Antibody Fv variants against a dinitrogenase cofactor biosynthesis domain protein from Synergistota

The target was a dinitrogenase iron-molybdenum cofactor biosynthesis domain-containing protein from Synergistota; the sequence may be one domain of it.

Target: MKKAAVALDGGVVSEHFGRTREFLFVTIEDGKETKRELLAPPGGEHVPGLFPNWVKSMGADTVVAGGMGAQAKNLFRSFGIEICTVPPMDAESAVKALLSGSLESVDKECDHGHGRTCGK

The site combined a loop, A40 to G49, with the helix that follows it (L50 to M58), part of a second helix (Q71 to F79) and strand residues K3, K35, E37 and L39. It therefore offered apolar side chains, exposed loop backbone and charged groups close together. The binder was an antibody Fv. Its residues carry the prefix H: or L:, target residues carry none, and numbering is sequential along each chain.

Starting binder: VH: DVQLQESGPSLVKPSQTLSLTCSVTGDSVKFGVWSWIRKFPGNRLEYMGFVNDEGDTYYNPSLKSRISITRDTSKNQYYLDLNSVTTEDTATYYCANFPLDYWGQGTLVTVSA VL: DIVLTQSPATLSVTPGNSVSLSCRASQSVSKNLHWYQQKSHESPRLLIKYASKLESGIPSRFSGSGSGTDFTLSINSVETEDFGMYFCQQSRGKVFTFGGGTKLEIK

Predicted complex (target, then binder):
Amino acid sequence: MKKAAVALDGGVVSEHFGRTREFLFVTIEDGKETKRELLAPPGGEHVPGLFPNWVKSMGADTVVAGGMGAQAKNLFRSFGIEICTVPPMDAESAVKALLSGSLESVDKECDHGHGRTCGK
Amino acid sequence: DVQLQESGPSLVKPSQTLSLTCSVTGDSVKFGVWSWIRKFPGNRLEYMGFVNDEGDTYYNPSLKSRISITRDTSKNQYYLDLNSVTTEDTATYYCANFPLDYWGQGTLVTVSA
Amino acid sequence: DIVLTQSPATLSVTPGNSVSLSCRASQSVSKNLHWYQQKSHESPRLLIKYASKLESGIPSRFSGSGSGTDFTLSINSVETEDFGMYFCQQSRGKVFTFGGGTKLEIK
Repeated sequence: MKKAAVALDGGVVSEHFGRTREFLFVTIEDGKETKRELLAPPGGEHVPGLFPNWVKSMGADTVVAGGMGAQAKNLFRSFGIEICTVPPMDAESAVKALLSGSLESVDKECDHGHGRTCGK
Repeated sequence: DVQLQESGPSLVKPSQTLSLTCSVTGDSVKFGVWSWIRKFPGNRLEYMGFVNDEGDTYYNPSLKSRISITRDTSKNQYYLDLNSVTTEDTATYYCANFPLDYWGQGTLVTVSA
Repeated sequence: DIVLTQSPATLSVTPGNSVSLSCRASQSVSKNLHWYQQKSHESPRLLIKYASKLESGIPSRFSGSGSGTDFTLSINSVETEDFGMYFCQQSRGKVFTFGGGTKLEIK
């Protein structure tokens, strides 16, 4: 069982992780979505370090966003949560790509010889 | 499992600083969000604030000029300092993680002349 | 701050009967509303998170519902171990706040 957190703004993957208004949490078993929850994050954008810790507490293995700051990236790396940086795309397209194993991170300097995709 | 335990004085005089320690086992205060909450006589709970992974703090505006939350990652502890206390600060003080699913046992602090 | 108003303040019940506890928020908290139980001389214990998600290890006779401003904690067939204080807590606002509590006591 895997869980992905998809940062959304108006139904589109959010380009600014720290200002994300909603997160779609998708539970994946055997390549199929078994559950989804759309949740508002706690507090506000002015509450330091809260969103990455909240995403960890929700049990996500992967976080999907259009962009995020270095501090959030460092926290996710320290948590062992995979970061998937994607170009602008709607929520359902991102989920479909996650389920099929075809979602690729644009921030992928080391995926050339290893076939790195998000949400394996 | 994560365990938290509060320690400090049970009696503080008005105008003094209330200082408490939270000792954490089973997790590292270097990571996460670490909170202080208090319960007043009459069962009213108040979220006081936290310190996070980067040592940054967030304080309830009702306390902002009097409260300080700090940590010592080498001791795996974090601290509450509440300045200029009055009898209205008499409460049971709890430390807790984020998202408030692990709490310490609580320590009663009485502010009395 | 977002004010949470719990009602009733005290609820007397005979074991075996079912009860509902109310929590009303002064503005929408979406589903970011959580329920705690606190017995005498114990720390608060998380029961329900995000309005309706039962915390691991909590008996299934507990359930939660609601969204926005109106929330309910239900206890089906109250047992003697259920007596104590119940608090709601919201995490949507910049300041997390708690309700004033409901005391569940034996009739």

In the starting model, H:F98 lay against L50, N53 and W54, and H:F50 against V47. H:N52 hydrogen-bonded to the backbone of P48. On the light chain, L:N32 hydrogen-bonded to the backbone of A40, L:Y50 touched L39, M58 and W54, and L:K53 formed a salt bridge with E37. All structures and outcomes here are computed, not measured: the effects are likely, but remain unverified predictions of a structural model. Each variant was compared with the best design so far, called the parent.

1. Substitutions H:F31L (CDR-H1) and H:D53V (CDR-H2) were made together. The variant ranked higher than the starting design and became the parent. H:F31 had only grazed S78, whereas H:L31 contacted L75 and S78 and made a hydrogen bond from its backbone to N53. H:D53 had hydrogen-bonded to N53 and touched L75; H:V53 kept only the L75 contact. Aliphatic side chains probably suit the apolar surface of L75 better than a charged one, but the two effects were not separated.

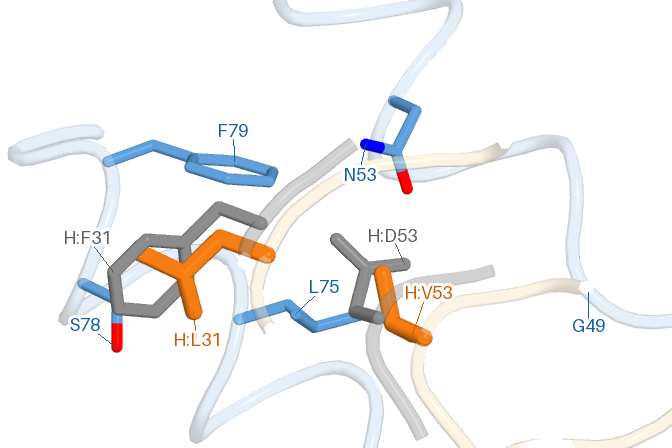
Close-up of H:F31L and H:D53V, with the old side chains in gray, the new ones in orange and target residues G49, N53, L75, S78 and F79 in blue. These views use one predicted model apiece and draw its polar contacts as dashes; the discussion ignores those that don't recur across predictions.

2. H:L31K, H:P99G (CDR-H3) and L:G93P (CDR-L3) were combined. This variant ranked far lower, and the parent was retained. In the parent, H:L31 touched L75 and S78, H:P99 touched S57, and L:G93 came only marginally near G43. The model gave the variant no dependable placement, so no new contacts can be read. A lysine charge beside L75 is one plausible cause, though any of the three substitutions could have been responsible.

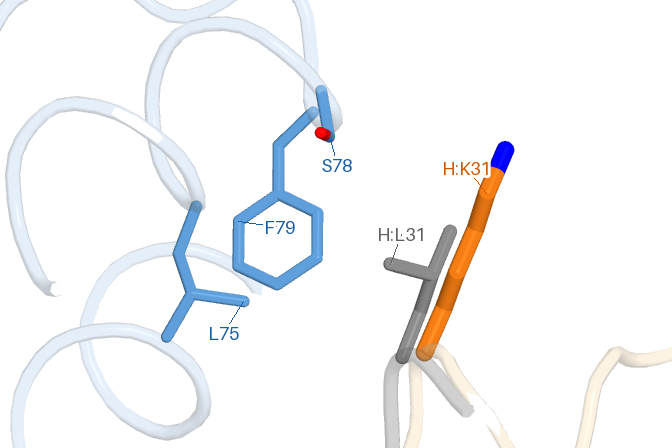
Close-up of H:L31K, with the variant laid onto the earlier design's pose, near L75, S78 and F79.

3. H:V53D, H:Y58I (CDR-H2) and H:F98Y (CDR-H3) were introduced together. The variant ranked lower, leaving the parent unchanged. H:D53 lost the L75 contact and only brushed Q71. H:I58 kept a marginal contact with V47 where H:Y58 had covered V47 and P48, and H:Y98 held L50 but gave up P42 and W54. The light chain gained contacts with A40 and E37, which evidently did not compensate. The loss of apolar contact probably contributed, without pointing to one substitution.

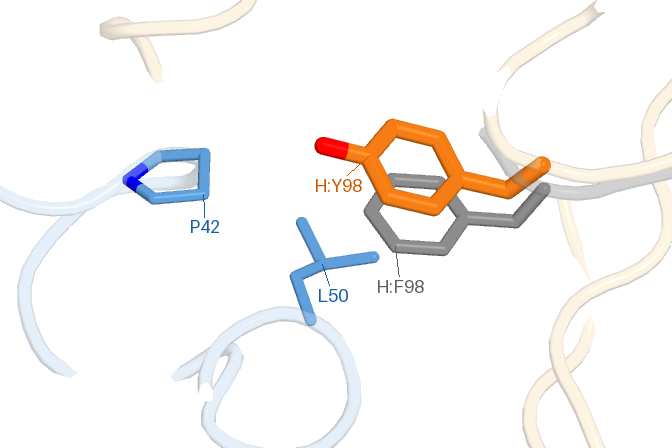
Close-up of H:F98Y, with the old binder laid onto the new pose, near P42 and L50.

4. H:V33F (CDR-H1) was paired with L:K53I (CDR-L2). The pair is predicted to weaken binding greatly, and the parent was kept. H:F33 touched more of the target than H:V33 had, adding V47 and G49 to L50 and N53. Around it, however, H:L31 lost its backbone hydrogen bond to N53, H:F50 lost L50 and H:F98 lost W54. L:I53 still touched E37 but lost the salt bridge to it and the contact with M58. The bulk of phenylalanine may have displaced its neighbors, although the effect of L:K53I was not isolated.

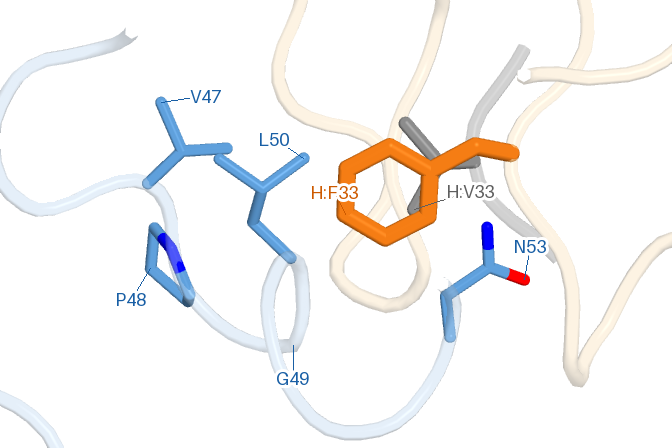
Close-up of H:V33F, near V47, P48, G49, L50 and N53.

5. H:Y58D was tested alone. It ranked level with the parent, which stayed in place. H:Y58 had touched V47 and P48, and H:D58 touched P48 only. The lost V47 contact therefore appears to have mattered little, perhaps because H:F50 still covered that residue.

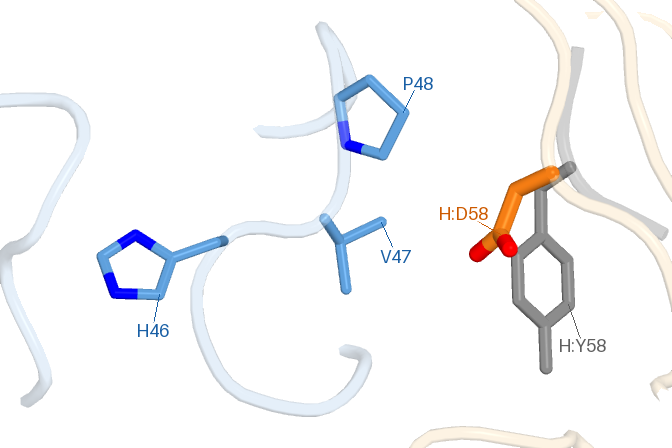
Close-up of H:Y58D, near H46, V47 and P48.

6. H:T57I (CDR-H2) and L:F96L (CDR-L3) were made together. The variant ranked lower and was not carried forward. Position H:57 had no steady target contact before or after. L:F96 had touched G43, and L:L96 touched nothing steadily. Elsewhere, H:D27 gained a salt bridge with K56, while H:V33 lost L50 and N53 and H:F98 lost W54. Leucine, smaller than phenylalanine and not aromatic, probably filled the space near G43 less well.

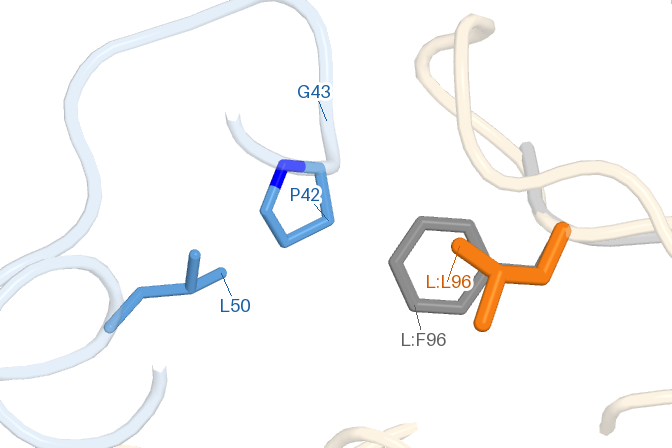
Close-up of L:F96L, near P42, G43 and L50.

7. H:L31H and L:R92K (CDR-L3) were combined. Binding is predicted to weaken severely, and the parent stood. H:H31 kept the backbone hydrogen bond to N53 and the contact with L75 but lost S78. L:R92 had rested on A40, whereas L:K92 made only slight contact with G43 and G44, and L:Y50 lost L39. Histidine is more polar than leucine and may suit this patch less, but so few lost contacts do not fully explain so large a drop.

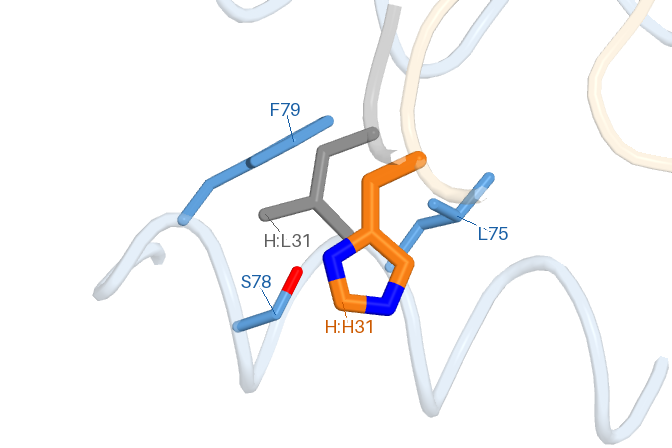
Close-up of H:L31H, near L75, S78 and F79.

8. L:S91A (CDR-L3) was a single substitution. It ranked about equal to the parent, which was retained. Both serine and alanine held a backbone-to-backbone hydrogen bond with G43. That bond does not depend on the side chain, which probably explains the small effect.

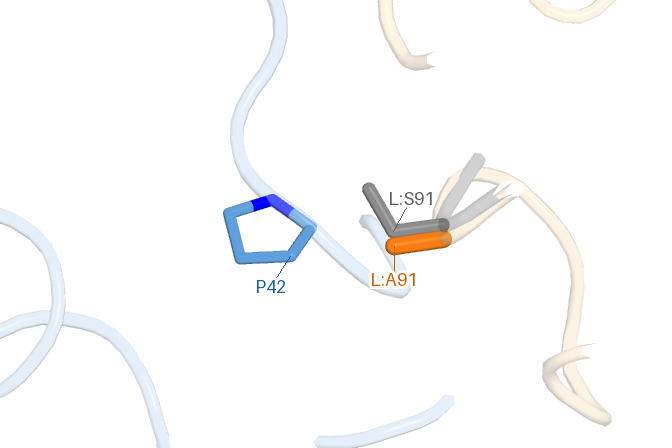
Close-up of L:S91A, near P42.

9. H:N52Q (CDR-H2), H:Y58H and H:F98V were introduced together. The outcome was essentially unchanged, and the parent was kept. H:Q52 settled against G49, where H:N52 had only skimmed P48 and G49. H:H58 kept V47 but lost P48, and H:V98 retained only a slight contact with L50 after losing P42 and W54. H:L31 gained F79 and L:F96 gained P42, while L:R92 lost A40. Gains and losses may have offset one another; the combination hides what each substitution did.

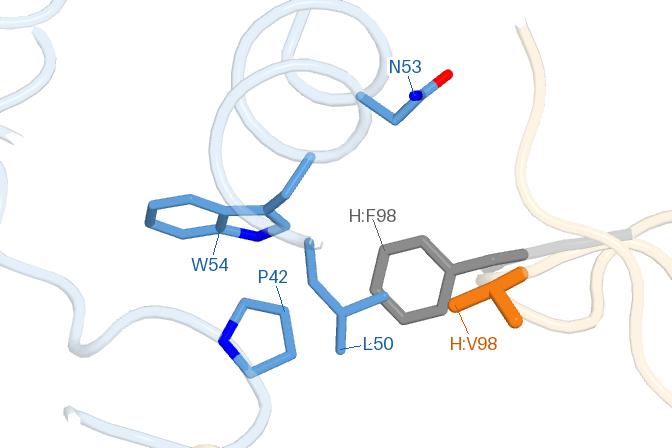
Close-up of H:F98V, near P42, L50, N53 and W54.

10. H:F50Y (CDR-H2) and L:R92Y were made together. The variant ranked on a par with the parent, which remained. H:Y50 touched V47 and L50 just as H:F50 had, consistent with both being aromatic. L:Y92 only grazed A40, G43 and G44, in place of the fuller arginine contact with A40, and H:F98 lost L50.

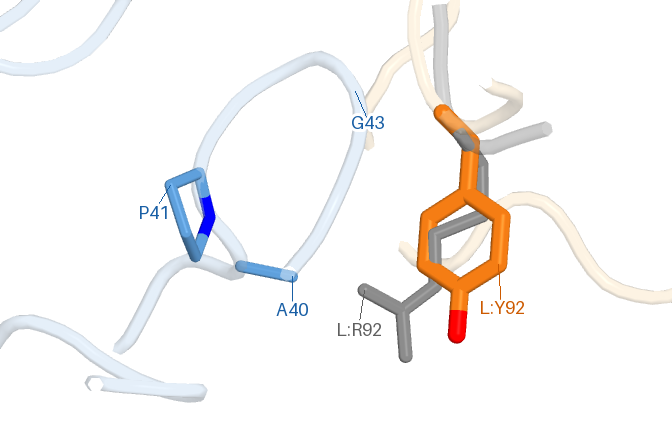
Close-up of L:R92Y, near A40, P41 and G43.

11. H:N52R, L:N32W (CDR-L1) and L:R92T were combined. This variant ranked far lower, so the parent was unchanged. In the parent, the L:N32 side chain hydrogen-bonded to the backbone of A40 and L:R92 rested on A40, while H:N52 made slight contact with P48 and G49. The variant could not be placed reliably. Tryptophan is much larger than asparagine and may not have fitted, but the contacts cannot assign the loss.

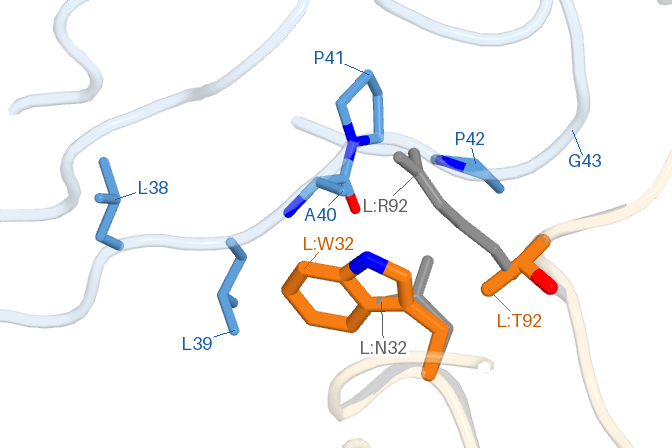
Close-up of L:N32W and L:R92T, with the variant laid onto the earlier design's pose, near L38, L39, A40, P41, P42 and G43.

12. L:K53Y and L:S91F were paired. The pair ranked lower, and the parent was kept. L:K53 had formed a salt bridge with E37 and touched M58, while lying near the like charges of K3 and K35. L:Y53 touched K35 and E37 without the salt bridge. L:F91 added a contact with P42 and kept the backbone hydrogen bond with G43. The lost charge pairing may have contributed, but it was not tested separately from the bulkier L:F91.

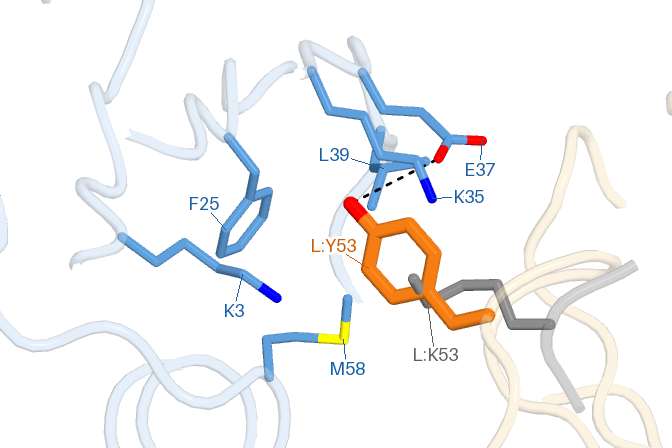
Close-up of L:K53Y, near K3, F25, K35, E37, L39 and M58.

13. H:F98V was made alone. It ranked higher and became the new parent. H:V98 kept L50 but gave up P42 and W54. Nearby, H:V33 lost L50 and N53 and H:F50 lost L50, whereas H:D27 gained a salt bridge with K56, H:L31 gained F79 and H:V53 gained P48. The smaller valine may have let neighboring residues settle differently; the contacts alone do not clearly account for the gain. The same substitution had been neutral alongside H:N52Q and H:Y58H.

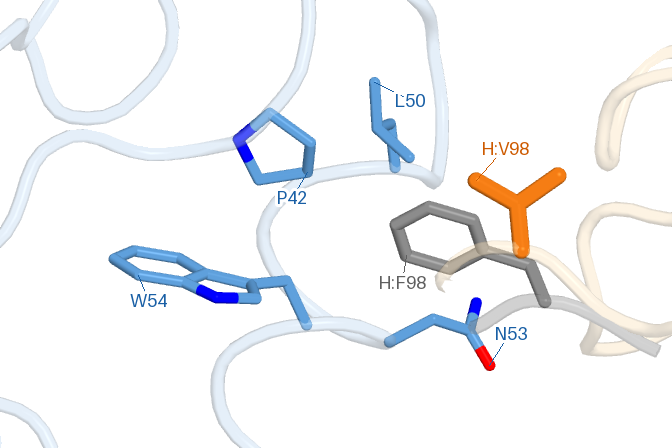
Close-up of H:F98V as a single substitution, near P42, L50, N53 and W54.

14. L:N32H, L:Y50F (CDR-L2) and L:K94N (CDR-L3) were combined. The variant ranked far lower than the parent, which stood. L:N32 had hydrogen-bonded to the backbone of A40 and P41. L:Y50 had hydrogen-bonded to W54 and to the backbone of A40 while touching L39 and W54, and L:K94 had rested on E45. No trustworthy placement was obtained. L:Y50F removed a hydroxyl group, and with it probably some of that hydrogen bonding, but the three effects cannot be separated.

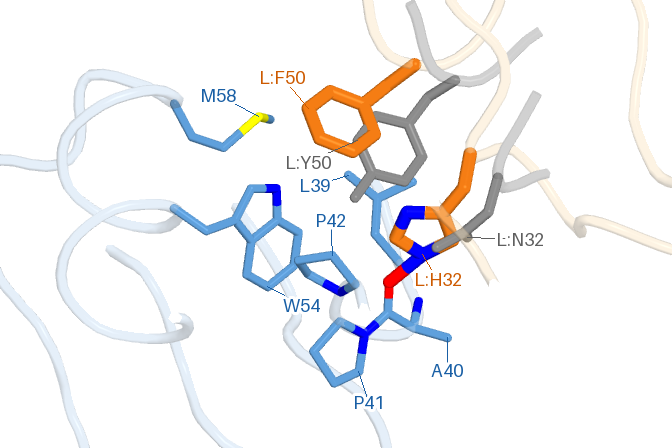
Close-up of L:N32H and L:Y50F, near L39, A40, P41, P42, W54 and M58.

15. H:V33I, H:P99F and L:Y50H were introduced together. The variant is predicted to strengthen binding, and it became the parent. H:I33 kept G49 and added L50. H:F99 exchanged the S57 contact of H:P99 for contacts with P42, L50, N53 and W54. L:H50 kept L39, W54 and the hydrogen bond to W54, and added M58, but lost its hydrogen bond to the backbone of A40. The large aromatic side chain of H:F99 made the most new contacts and probably helped, though no substitution was tested alone.

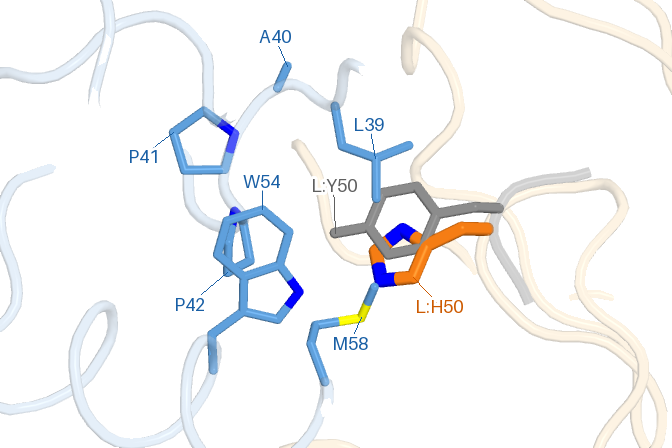
Close-up of L:Y50H, near L39, A40, P41, P42, W54 and M58.

16. H:N52D and L:K53I were paired. The result was indistinguishable from the parent, which was kept. H:N52 had hydrogen-bonded to the backbone of P48; H:D52 instead lay against V47 and P48. L:I53 kept E37 but lost the salt bridge and M58, which L:K49 then touched. Removing the lysine also removed its like-charge proximity to K3 and K35, which may have offset the lost salt bridge.

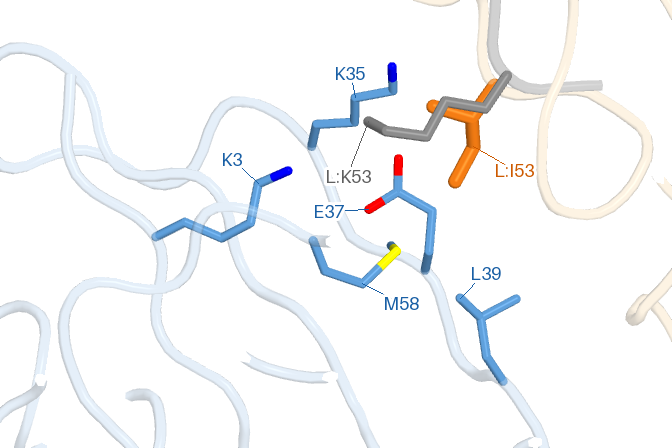
Close-up of L:K53I, near K3, K35, E37, L39 and M58.

17. H:L31I was tested alone. It ranked about the same, and the parent was retained. H:I31 kept the backbone hydrogen bond to N53 and the contacts with L75 and F79, losing only S78. Leucine and isoleucine are similar in size and apolar character, which fits the near-equal ranking.

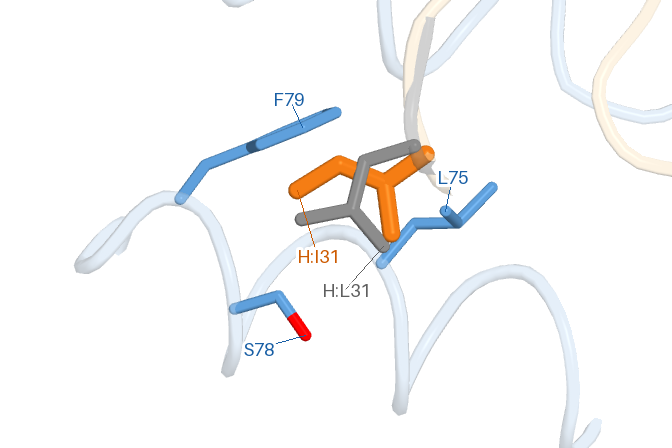
Close-up of H:L31I, near L75, S78 and F79.

The best design was the variant from paragraph 15, which ranked far higher than the starting binder. It carried H:F31L, H:V33I, H:D53V, H:F98V, H:P99F and L:Y50H.

Final binder: VH: DVQLQESGPSLVKPSQTLSLTCSVTGDSVKLGIWSWIRKFPGNRLEYMGFVNVEGDTYYNPSLKSRISITRDTSKNQYYLDLNSVTTEDTATYYCANVFLDYWGQGTLVTVSA VL: DIVLTQSPATLSVTPGNSVSLSCRASQSVSKNLHWYQQKSHESPRLLIKHASKLESGIPSRFSGSGSGTDFTLSINSVETEDFGMYFCQQSRGKVFTFGGGTKLEIK

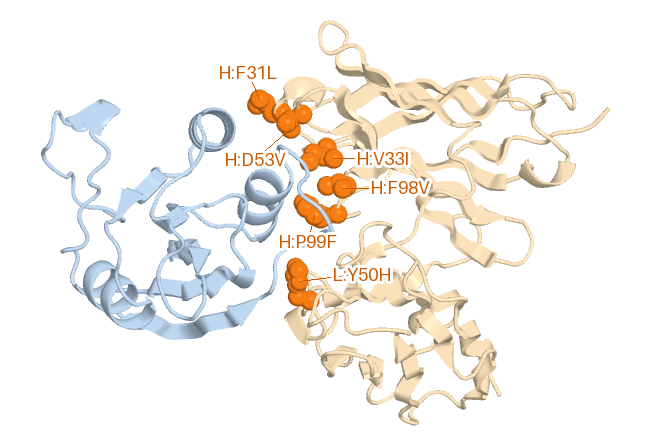
The whole final complex, with the target in pale blue, the binder in pale orange and the side chains that differ from the start as orange spheres.

For this target, the predictions favored an apolar heavy-chain center framed by polar light-chain contacts. At H:31, leucine or isoleucine suited L75 and F79; lysine and histidine appeared only in variants that ranked far lower, each with other substitutions. Valine at H:53 also suited L75, although it was never tested alone. H:33 appeared to favor a medium aliphatic side chain near G49 and L50, with phenylalanine probably too bulky. At H:98, valine alone outranked phenylalanine, while phenylalanine at H:99 reached P42, L50, N53 and W54 in a successful combination. An aromatic residue at H:50 served V47, and H:58 tolerated change.

On the light chain, the favored features were asparagine at L:32, hydrogen-bonding to the backbone of A40 and P41, and a residue at L:50 able to hydrogen-bond to W54, as tyrosine and histidine both did. Replacing L:N32 coincided with large losses, always in combination. L:K53 paired with E37, yet isoleucine was tolerated there in the final parent. L:91 needed mainly its backbone bond to G43, so alanine sufficed. The main things to avoid, on these predictions, are charge facing L75, excess bulk at H:33 and several simultaneous changes to the light-chain residues that hold the A40 to E45 loop.